Supplementary note: sequential mutations in an antibody Fv modelled against a DUF3343 domain-containing protein

Arginine was the residue that most marked this site: four arginines ringed a greasy patch on the target, a DUF3343 domain-containing protein from Lachnospiraceae, of which the sequence below may be one domain. The binder was an antibody Fv, a heavy variable chain (VH) paired with a light one (VL). All structures and rankings here were computed; nothing was measured.

Target sequence: MHQMDYYYILAFENTRDAMTALSLSREQIRALIMPIPSDISSGCGLALRFPDSTEEQILSFCQKLDFPCTLYKMVTAKVNGRRAVTKLFQQQHS

Starting VH and VL sequences: VH: QVQLVESGGGVVQPGRSLRLSCAASGFTFSDYTMHWVRQTPDRGLEWVAIIWHVGNTTFYADSVKGRFTISRDNYKNTLYLQMNSLRAEDTAVYFCARARDTEEISYVLDYWGQGTLVTVSS VL: DIQMTQSPSTLSASVGDRVTITCRASQSVWIELAWYQQKPGKAPKLLIYKASTLQTGVPSRFSGSGSGTEFTLTISGLQPDDFVTYYCLQYSLPYTFGQGTKVEIK

Predicted starting complex, target first:
Amino acid sequence: MHQMDYYYILAFENTRDAMTALSLSREQIRALIMPIPSDISSGCGLALRFPDSTEEQILSFCQKLDFPCTLYKMVTAKVNGRRAVTKLFQQQHS
Amino acid sequence: QVQLVESGGGVVQPGRSLRLSCAASGFTFSDYTMHWVRQTPDRGLEWVAIIWHVGNTTFYADSVKGRFTISRDNYKNTLYLQMNSLRAEDTAVYFCARARDTEEISYVLDYWGQGTLVTVSS
Amino acid sequence: DIQMTQSPSTLSASVGDRVTITCRASQSVWIELAWYQQKPGKAPKLLIYKASTLQTGVPSRFSGSGSGTEFTLTISGLQPDDFVTYYCLQYSLPYTFGQGTKVEIK
């Protein structure tokens, strides 16, 4: 039986920004730091995953960050070792 | 089945260096994030460093940053800790530990080695 | 950094007793909380992760509960091998451990 669950993955330009975002998340949203999935080929080697939050809650958190980041929605099921990925949000450096 | 075996501990003077090794078997080493954790009777367990399975991403406890370097060789299934500028407070049993698989929403340390003792004293 | 405070530091009990050990986090760790058992001269062994999920192969007399900042390990029906030391770990970087709880025979 298949399940159409999603991973929400936030990618960053560098490790410092990833760790800053992790620190900021502690009182706001459950976030797990992880290696960026191979299905996502841009950004630094670390990403945040948000396992228990709605897309709206995750977007709200991302919008509070003041450095470049990109939010992806990734289907959890693999087809031939790959997951489908959709870009949901991109924060540009000002 | 999962086995982690640390080696390279010993007695050294302050300011000297040691390199620890952790030989891994019973799992696909290159798929797993690895850690070093140390333990002393008076300070208990202290996390030291992480290296993600992509091999170029690392993070360190503040107490060792700039002095210790975690690295891995996925062809040899071996984790390393290069410890420079050693201090008395670095005296501890050093464990390597495996983080649970990234496919689950848990990055807990599920398997540990038996540890290797590092003693830093004059 | 998140401090983890375990209580009690030492606990005296008899075989068959039900005991509880608590950990308090200085900030929310959500459910990224694990419990470890450590026998003298051995590495820690994982008992519980995600606050309440029992690790494969761990006896069901061990259970965990809590979320956020307060967590409890319960051992129902202590066995002779359970008179050892227990640690909590919060595993959101940087990882931090509680100071440990030694369970001693009364």
């Amino acid at each position: 039986m298949h399940q159409m669950d999603y991973y929400y993955i936030l990618a960053f330009e560098n490790t410092r920004d990833a760790m800053t975002a992790l620190s900021l998340s502690r009182e706001q949203i459950r976030a797990l730091i992880m290696p960026i999935p191979s299905d996502i080929s841009s950004g630094c080697g670390l990403a945040l995953r948000f396992p228990d939050s709605t897309e709206e809650q995750i977007l709200s958190f991302c919008q509070k960050l003041d450095f470049p980041c990109t939010l992806y929605k990734m289907v959890t099921a693999k087809v031939n070792g790959r997951r489908a990925v959709t870009k949901l949000f991109q924060q540009q450096h000002s | 089945q999962v086995q982690l075996v640390e080696s390279g501990g010993g007695v050294v003077q302050p300011g000297r260096s040691l390199r620890l090794s952790c030989a891994a078997s019973g799992f696909t080493f290159s798929d797993y994030t690895m850690h070093w954790v140390r333990q002393t009777p008076d300070r208990g367990l202290e996390w030291v460093a992480i290296i993600w399975h992509v091999g170029n991403t690392t993070f360190y406890a503040d107490s060792v940053k700039g002095r210790f370097t975690i690295s891995r060789d996925n062809y040899k299934n071996t984790l390393y800790l290069q410890m420079n500028s050693l201090r008395a407070e670095d005296t501890a049993v050093y464990f390597c530990a495996r983080a649970r698989d990234t496919e689950e929403i848990s990055y807990v340390l599920d398997y540990w080695g038996q540890g290797t003792l590092v003693t830093v004293s004059s | 950094d998140i401090q983890m405070t375990q209580s009690p530091s030492t606990l005296s009990a008899s075989v068959g007793d039900r005991v509880t050990i608590t950990c308090r986090a200085s900030q929310s760790v959500w459910i990224e909380l694990a419990w470890y058992q450590q026998k003298p001269g051995k590495a820690p062994k994982l008992l519980i992760y995600k606050a309440s999920t029992l690790q494969t192969g761990v006896p069901s007399r061990f259970s965990g509960s809590g979320s956020g900042t307060e967590f409890t390990l319960t051992i129902s029906g202590l066995q002779p091998d359970d008179f050892v030391t227990y640690y909590c770990l919060q595993y959101s970087l940087p990882y931090t451990f509680g100071q440990g709880t030694k369970v001693e025979i009364k």

Residues were numbered sequentially along each chain as shown. The target arginines were Arg26, Arg30, Arg49 and Arg83, and the patch between them included Leu32, Ile33, Met34 and Pro35. In the starting model, VH Trp52 packed against the patch, VH Glu103 formed a salt bridge with target Arg83, and VL Glu32 formed one with target Arg30. Each design below carried two mutations and was compared with the parent sequence, meaning the best design so far. Because mutations came in pairs, an outcome belonged to the pair unless another design separated them.

1. The first design combined p.Glu104Tyr and p.Ile105Gly, neighbours in CDR-H3 of VH. Glu104 had made only marginal contact with target Arg49, whereas Ile105 had packed against target Leu32. The design ranked better and became the parent sequence. Tyr104 packed against target Tyr7, Met34 and Arg49, and its backbone hydrogen-bonded to Arg49. Gly105 kept only slight contacts, while VH Glu103 gained a salt bridge with target Arg30 and VH Tyr107 reached Pro35. A likely reason is that a large aromatic ring suited this mixed greasy and cationic surface.

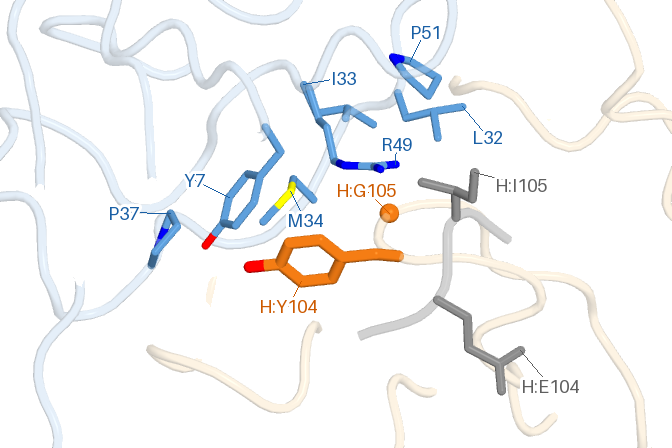
VH p.Glu104Tyr and p.Ile105Gly, with old side chains gray, new ones orange and target residues, including Tyr7, Leu32, Met34 and Arg49, blue. Here and below, any dashes link polar atoms that lie close in one sampled model; some don't hold up in repeat predictions, and the text doesn't count them.

2. Next, p.Tyr104Phe in VH was paired with p.Ser92Pro in CDR-L3 of VL. Tyr104 had packed on target Tyr7, Met34 and Arg49; Ser92 had hydrogen-bonded to Arg26 through both backbone and side chain. This design ranked far worse, and the parent sequence stayed. Phe104 kept its predecessor's contacts and added others, including Ile9 and Met74, but Pro92 lost both bonds to Arg26 and packed on Leu32 instead. The binder also shifted, and VH Glu103 lost its salt bridge with Arg30. Proline's inability to donate a backbone hydrogen bond may have contributed.

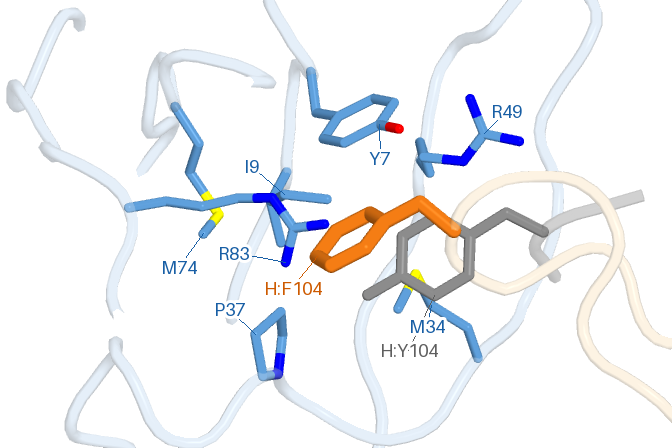
VH p.Tyr104Phe, drawn with target residues including Tyr7, Ile9, Met34, Arg49 and Met74.

3. VH p.Gly105Pro was then joined to VL p.Ser28Gly in CDR-L1. Gly105 had lain lightly against target Leu32, Ile33 and Met34, and Ser28 had made slight contact with Arg26. The design ranked worse and was not carried forward. Pro105 packed on Leu32, and the backbone of Gly28 hydrogen-bonded to target Glu27, yet VH Glu103 lost its salt bridge with Arg30 and Tyr104 its backbone bond to Arg49. Proline's rigidity may have disturbed the neighbouring loop residues.

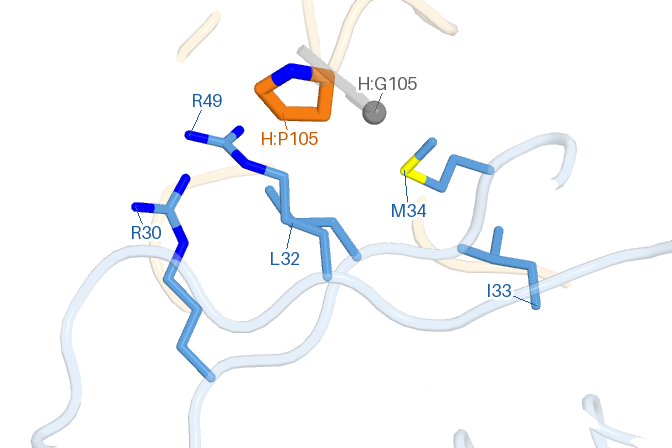
VH p.Gly105Pro, drawn with target Arg30, Leu32, Ile33, Met34 and Arg49.

4. This design carried p.Tyr104Val in VH and p.Leu93Ser in CDR-L3 of VL. The tyrosine's contacts were those described above; Leu93 had packed on target Met19 and Ile33, with a backbone hydrogen bond to Arg26. It ranked far worse, leaving the parent sequence unchanged. The model did not settle on a reliable placement, so no new contacts can be described. Both replacements were smaller, and a loss of packing is a plausible reason.

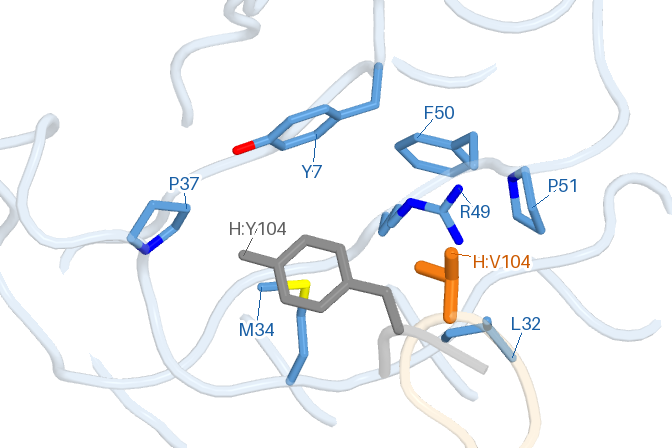
VH p.Tyr104Val, with the variant laid onto the earlier design's pose beside target residues including Tyr7, Met34, Pro37 and Arg49.

5. Two VH mutations followed: p.Val54Thr in CDR-H2 and p.Glu103Asp in CDR-H3. Val54 had packed on target Pro35; Glu103 had formed salt bridges with Arg30 and Arg49 and packed on Leu32. The outcome was far worse, and the parent sequence was retained. In a different overall placement, Thr54 had no lasting target contact and Asp103 paired with Arg83 instead. Aspartate is shorter than glutamate, which may have made the original arginines harder to reach, though the altered placement leaves this uncertain.

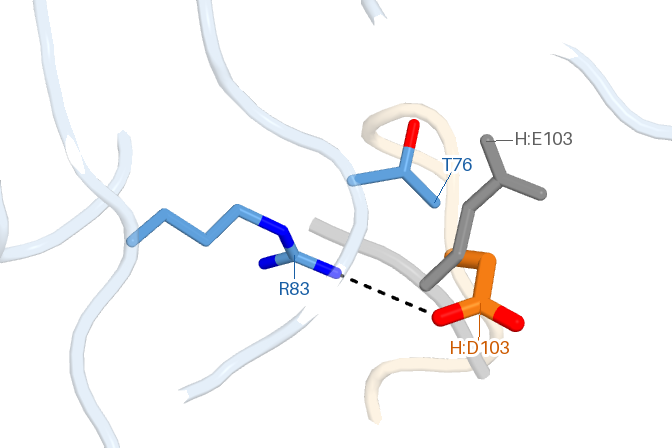
VH p.Glu103Asp, with the old binder laid onto the new pose beside target Thr76 and Arg83.

6. VH p.Gly105Ser was tested with VL p.Pro94Asp in CDR-L3. Gly105 had made light contact with target Leu32, Ile33 and Met34, and Pro94 had only grazed Arg26. The pair ranked far worse, so neither mutation was kept. Its predicted placement was too uncertain to read contacts from, and the result therefore remained unexplained.

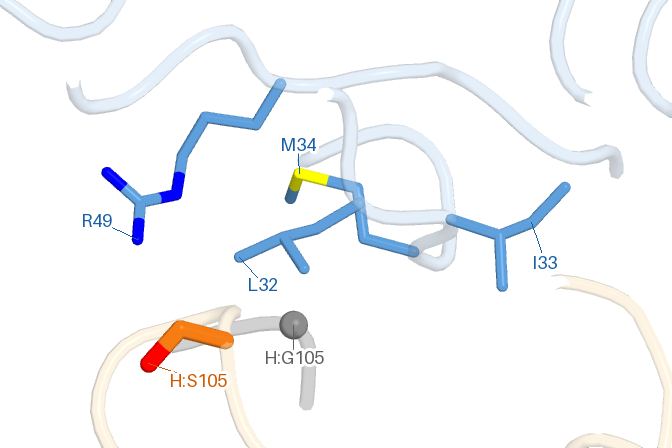
VH p.Gly105Ser, drawn with target Leu32, Ile33, Met34 and Arg49.

7. In VH, p.Val54Trp was combined with p.Tyr104Asp. Val54 had packed on target Pro35, and Tyr104 on Tyr7, Met34 and Arg49. The design ranked worse than the parent sequence, which stayed in place. Trp54 covered both Met34 and Pro35, and Asp104 formed a salt bridge with Arg30 while keeping the backbone bond to Arg49. However, VH Glu103 lost its own salt bridge with Arg30, and VL Ile31 no longer packed there. One acid had apparently taken over another's partner, at the cost of the tyrosine's aromatic packing.

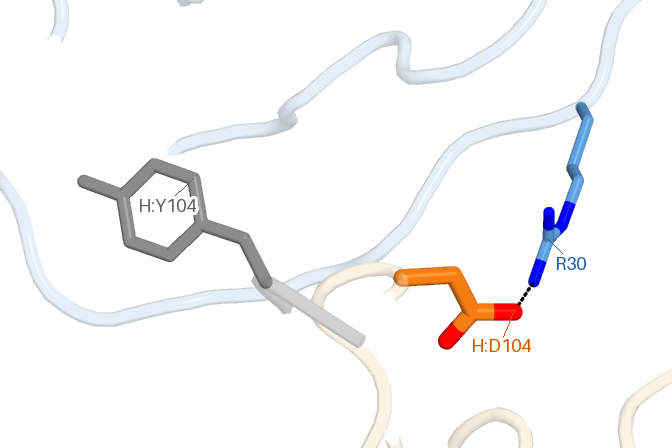
VH p.Tyr104Asp, with the old binder laid onto the new pose beside target Arg30.

8. Here VH p.Tyr104Glu accompanied VL p.Ser92Gln. The tyrosine had held its packing and backbone bond to target Arg49, and Ser92 its paired hydrogen bonds to Arg26. The design ranked about level with the parent sequence, which was kept. Glu104 hydrogen-bonded to Tyr7, packed on Tyr7 and Met34, and retained the backbone bond to Arg49; the side chain of Gln92 bonded to the backbone of target Ala31. New polar contacts may have offset those given up.

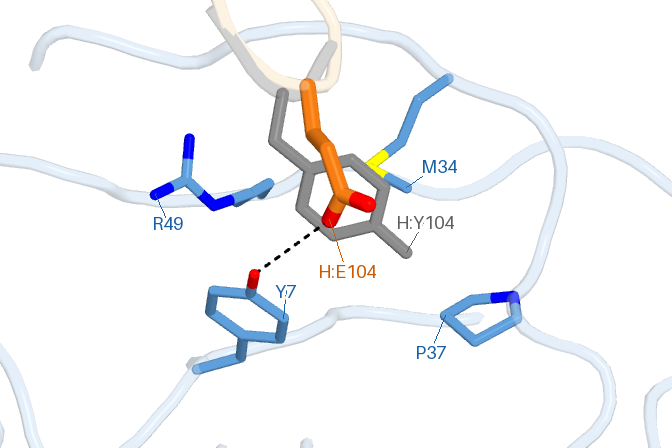
VH p.Tyr104Glu, drawn with target Tyr7, Met34, Pro37 and Arg49.

9. VH p.Val54Thr returned, this time with VL p.Ile31Trp in CDR-L1. Val54 had packed on target Pro35 and Ile31 on Arg30. This design ranked better, and both mutations passed into the parent sequence. Thr54 again lacked a steady contact, while Trp31 packed on Arg30. The backbone of VH Glu103 gained a hydrogen bond to Arg49, and VL Ser92 lost its backbone bond to Arg26 but kept the side-chain one. Tryptophan's broad aromatic surface plausibly suited the arginine's positive charge, although the pair was not separated.

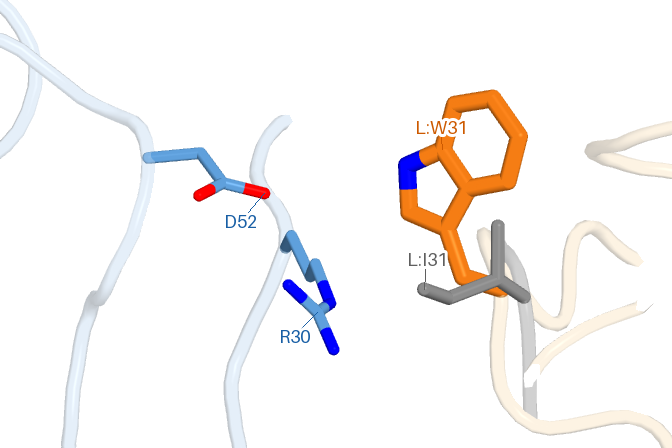
VL p.Ile31Trp, drawn with target Arg30 and Asp52.

10. VH p.Thr57Val, in CDR-H2, was paired with VL p.Trp31Ile. Thr57 had packed on target Leu46 and Trp31 on Arg30. The ranking was far worse, and the parent sequence stood. No dependable placement emerged, so the contacts could not show which mutation mattered or why.

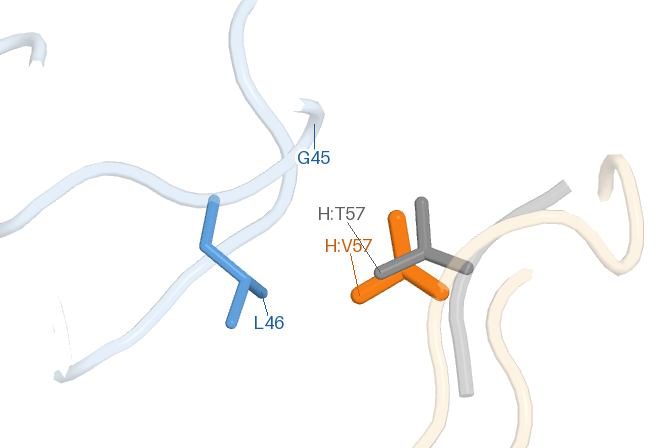
VH p.Thr57Val, drawn with target Gly45 and Leu46.

11. The same VL mutation, p.Trp31Ile, was next combined with VH p.Ala99Gly in CDR-H3. Ala99 had no steady target contact, and Trp31 had packed on Arg30. Again the design ranked far worse and was set aside. Ile31 still packed on Arg30, Gly99 touched nothing consistently, and VL Ser92 regained its backbone bond to Arg26; VH Tyr107, though, no longer packed on Met34. Glycine's added flexibility may have loosened CDR-H3, but the smaller side chain at VL 31 could equally have contributed.

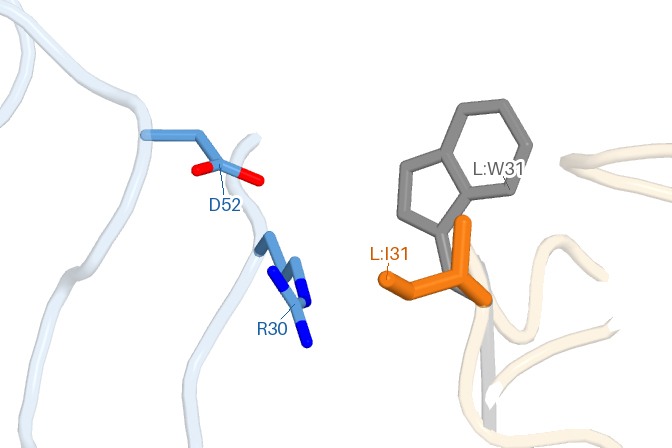
VL p.Trp31Ile, drawn with target Arg30 and Asp52.

12. VH p.Gly105Ser was then joined to VL p.Ser28Ile. Gly105 had touched target Leu32, Ile33 and Met34 lightly, and Ser28 had scarcely met Arg26. This design ranked worse, with no change to the parent sequence. Ile28 packed on Glu27 and formed a backbone hydrogen bond to it, and VH Tyr104 reached Pro37. Against that, Ser105 kept only a faint contact with Arg49, and VH Glu103 lost both its salt bridge with Arg30 and its backbone bond to Arg49. The loss of those polar links was the likeliest reason.

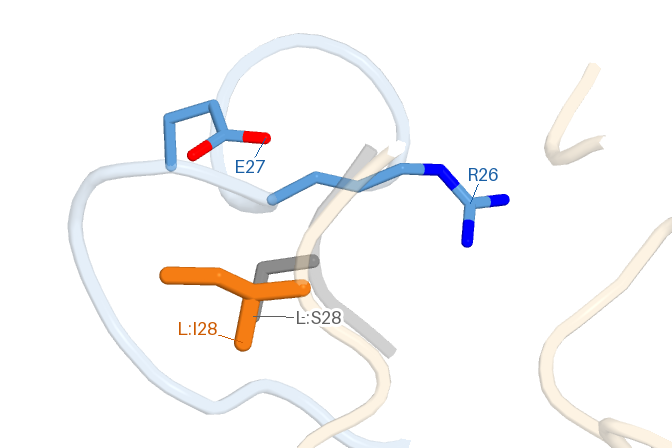
VL p.Ser28Ile, drawn with target Arg26 and Glu27.

13. Two adjacent VL residues in CDR-L3 changed together: p.Ser92Asp and p.Leu93Tyr. Ser92 had hydrogen-bonded to target Arg26 through its side chain, while Leu93 had bonded to Arg26 through its backbone and packed on Ile33. The design ranked far worse and was not adopted. Tyr93 preserved both of its predecessor's contacts, but Asp92 had only a backbone bond to Arg26, with no salt bridge. VL Gln27 and Glu32 also lost packing on Arg26 and Leu32, respectively. These modest losses only partly explained so large a drop.

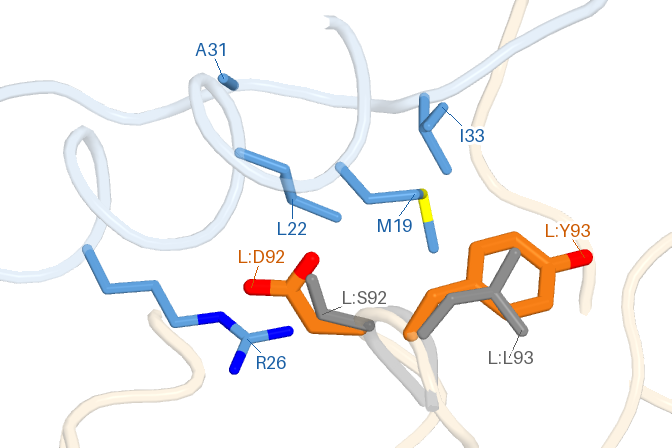
VL p.Ser92Asp and p.Leu93Tyr, drawn with target residues including Met19, Arg26 and Ile33.

14. VH p.Gly105Trp was tried alongside VL p.Leu93Ala. Gly105 had made its usual slight contacts, and Leu93 had packed on target Ile33 with a backbone bond to Arg26. The result was far worse, and the parent sequence remained. Trp105 packed on Met34 and Arg49, but VH Ser106 lost Leu32 and VH Tyr107 lost Met34. In VL, Ala93 packed on Leu22 and gave up both earlier contacts. Tryptophan's bulk may have pushed neighbouring residues away from the patch.

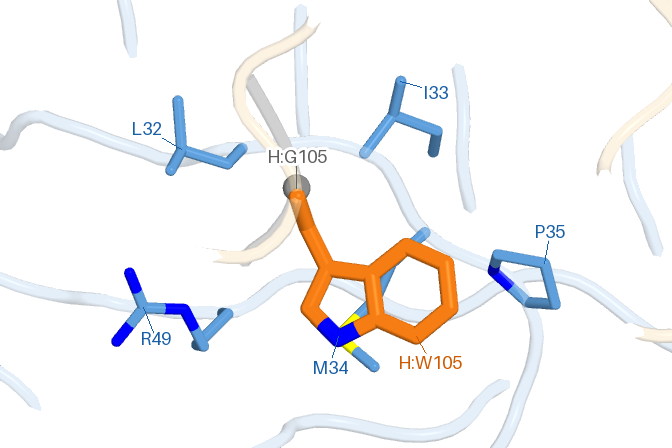
VH p.Gly105Trp, drawn with target Leu32, Ile33, Met34, Pro35 and Arg49.

15. VH p.Phe59Arg, in CDR-H2, was combined with VH p.Tyr104Phe. Phe59 had packed on target Met19, and Tyr104 on Tyr7, Met34 and Arg49. The design ranked worse, so the parent sequence was unchanged. Arg59 still packed on Met19, Phe104 added Met74 to the tyrosine's contacts, and VH Glu103 gained a salt bridge with Arg49. These contacts did not explain the result; another positive charge near an arginine-rich site was one possible drawback.

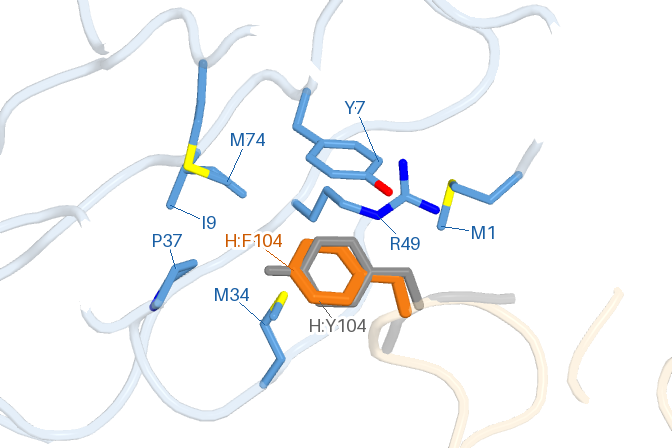
VH p.Tyr104Phe, drawn with target residues including Tyr7, Met34, Arg49 and Met74.

16. This design placed p.Tyr104Glu beside p.Gly105Ile in VH. Tyr104 had packed on target Tyr7, Met34 and Arg49, with a backbone bond to Arg49; Gly105 had only brushed the patch. It ranked worse, and the parent sequence was kept. Ile105 packed on Leu32 and Arg49, but Glu104 had no lasting contact, VH Glu103 lost its salt bridge with Arg30, and VH Ser106 left Leu32. Greasy contact at 105 apparently did not compensate for the polar and aromatic contacts lost around it.

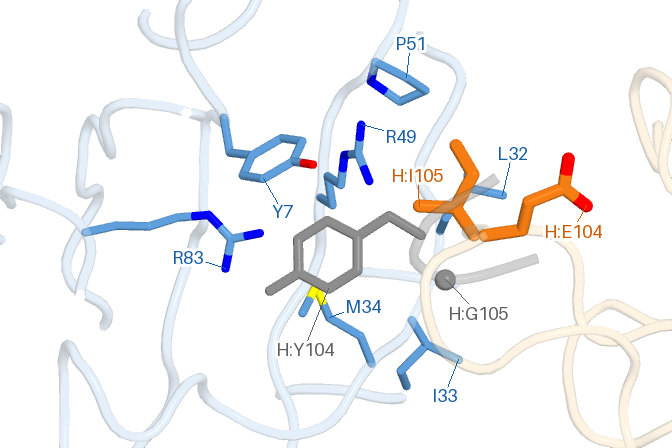
VH p.Tyr104Glu and p.Gly105Ile, drawn with target residues including Tyr7, Leu32, Met34 and Arg49.

The best design overall was the ninth, which carried p.Val54Thr, p.Glu104Tyr and p.Ile105Gly in VH and p.Ile31Trp in VL. It ranked far better than the starting design.

Final VH and VL sequences: VH: QVQLVESGGGVVQPGRSLRLSCAASGFTFSDYTMHWVRQTPDRGLEWVAIIWHTGNTTFYADSVKGRFTISRDNYKNTLYLQMNSLRAEDTAVYFCARARDTEYGSYVLDYWGQGTLVTVSS VL: DIQMTQSPSTLSASVGDRVTITCRASQSVWWELAWYQQKPGKAPKLLIYKASTLQTGVPSRFSGSGSGTEFTLTISGLQPDDFVTYYCLQYSLPYTFGQGTKVEIK

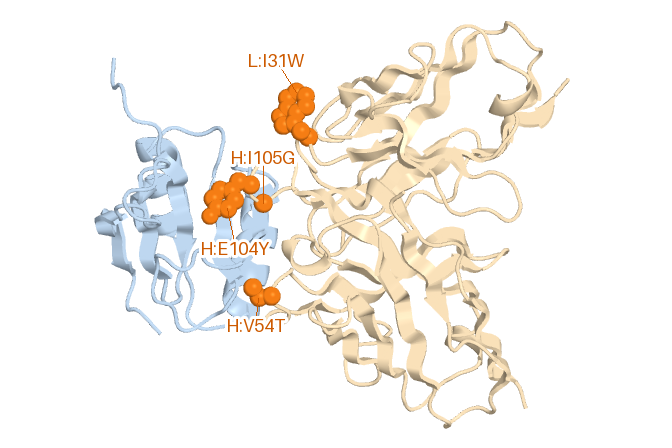
The whole final complex, with the target pale blue, the binder pale orange and the side chains that differ from the start shown as orange spheres.

What the predictions favored was a binder that met the target's arginines with acids and aromatic rings while covering the greasy strand between them. At VH 103, glutamate was the favored acid, linking to Arg30 and Arg49; aspartate appeared only in a design that ranked far worse. At VH 104, tyrosine covered Tyr7, Met34 and Arg49. Glutamate there drew level in one pairing but ranked worse in another, and phenylalanine, valine and aspartate appeared only in lower-ranked designs. At VH 105, glycine was the safest choice, since proline, serine, tryptophan and isoleucine all accompanied poorer rankings than the glycine parent.

In CDR-H2, Trp52, Thr57 and Phe59 supplied packing on Pro35, Leu46 and Met19. Threonine at 54 was acceptable in the best design despite touching little. In VL, an aromatic residue at 31 was favored over Arg30, Glu32 added a salt bridge to the same arginine, and Trp30 packed alongside. Leu93 was best left alone, as serine, tyrosine and alanine all came with far worse rankings. Ser92 served Arg26 well; glutamine was tolerated in one pairing, whereas proline and aspartate were not favored.

The predictions advised against bulk or rigidity at VH 105, and against trading away the contacts of VH Glu103 for new ones nearby. Since every mutation was tested in company, these remain preferences for positions, not proven effects of single residues.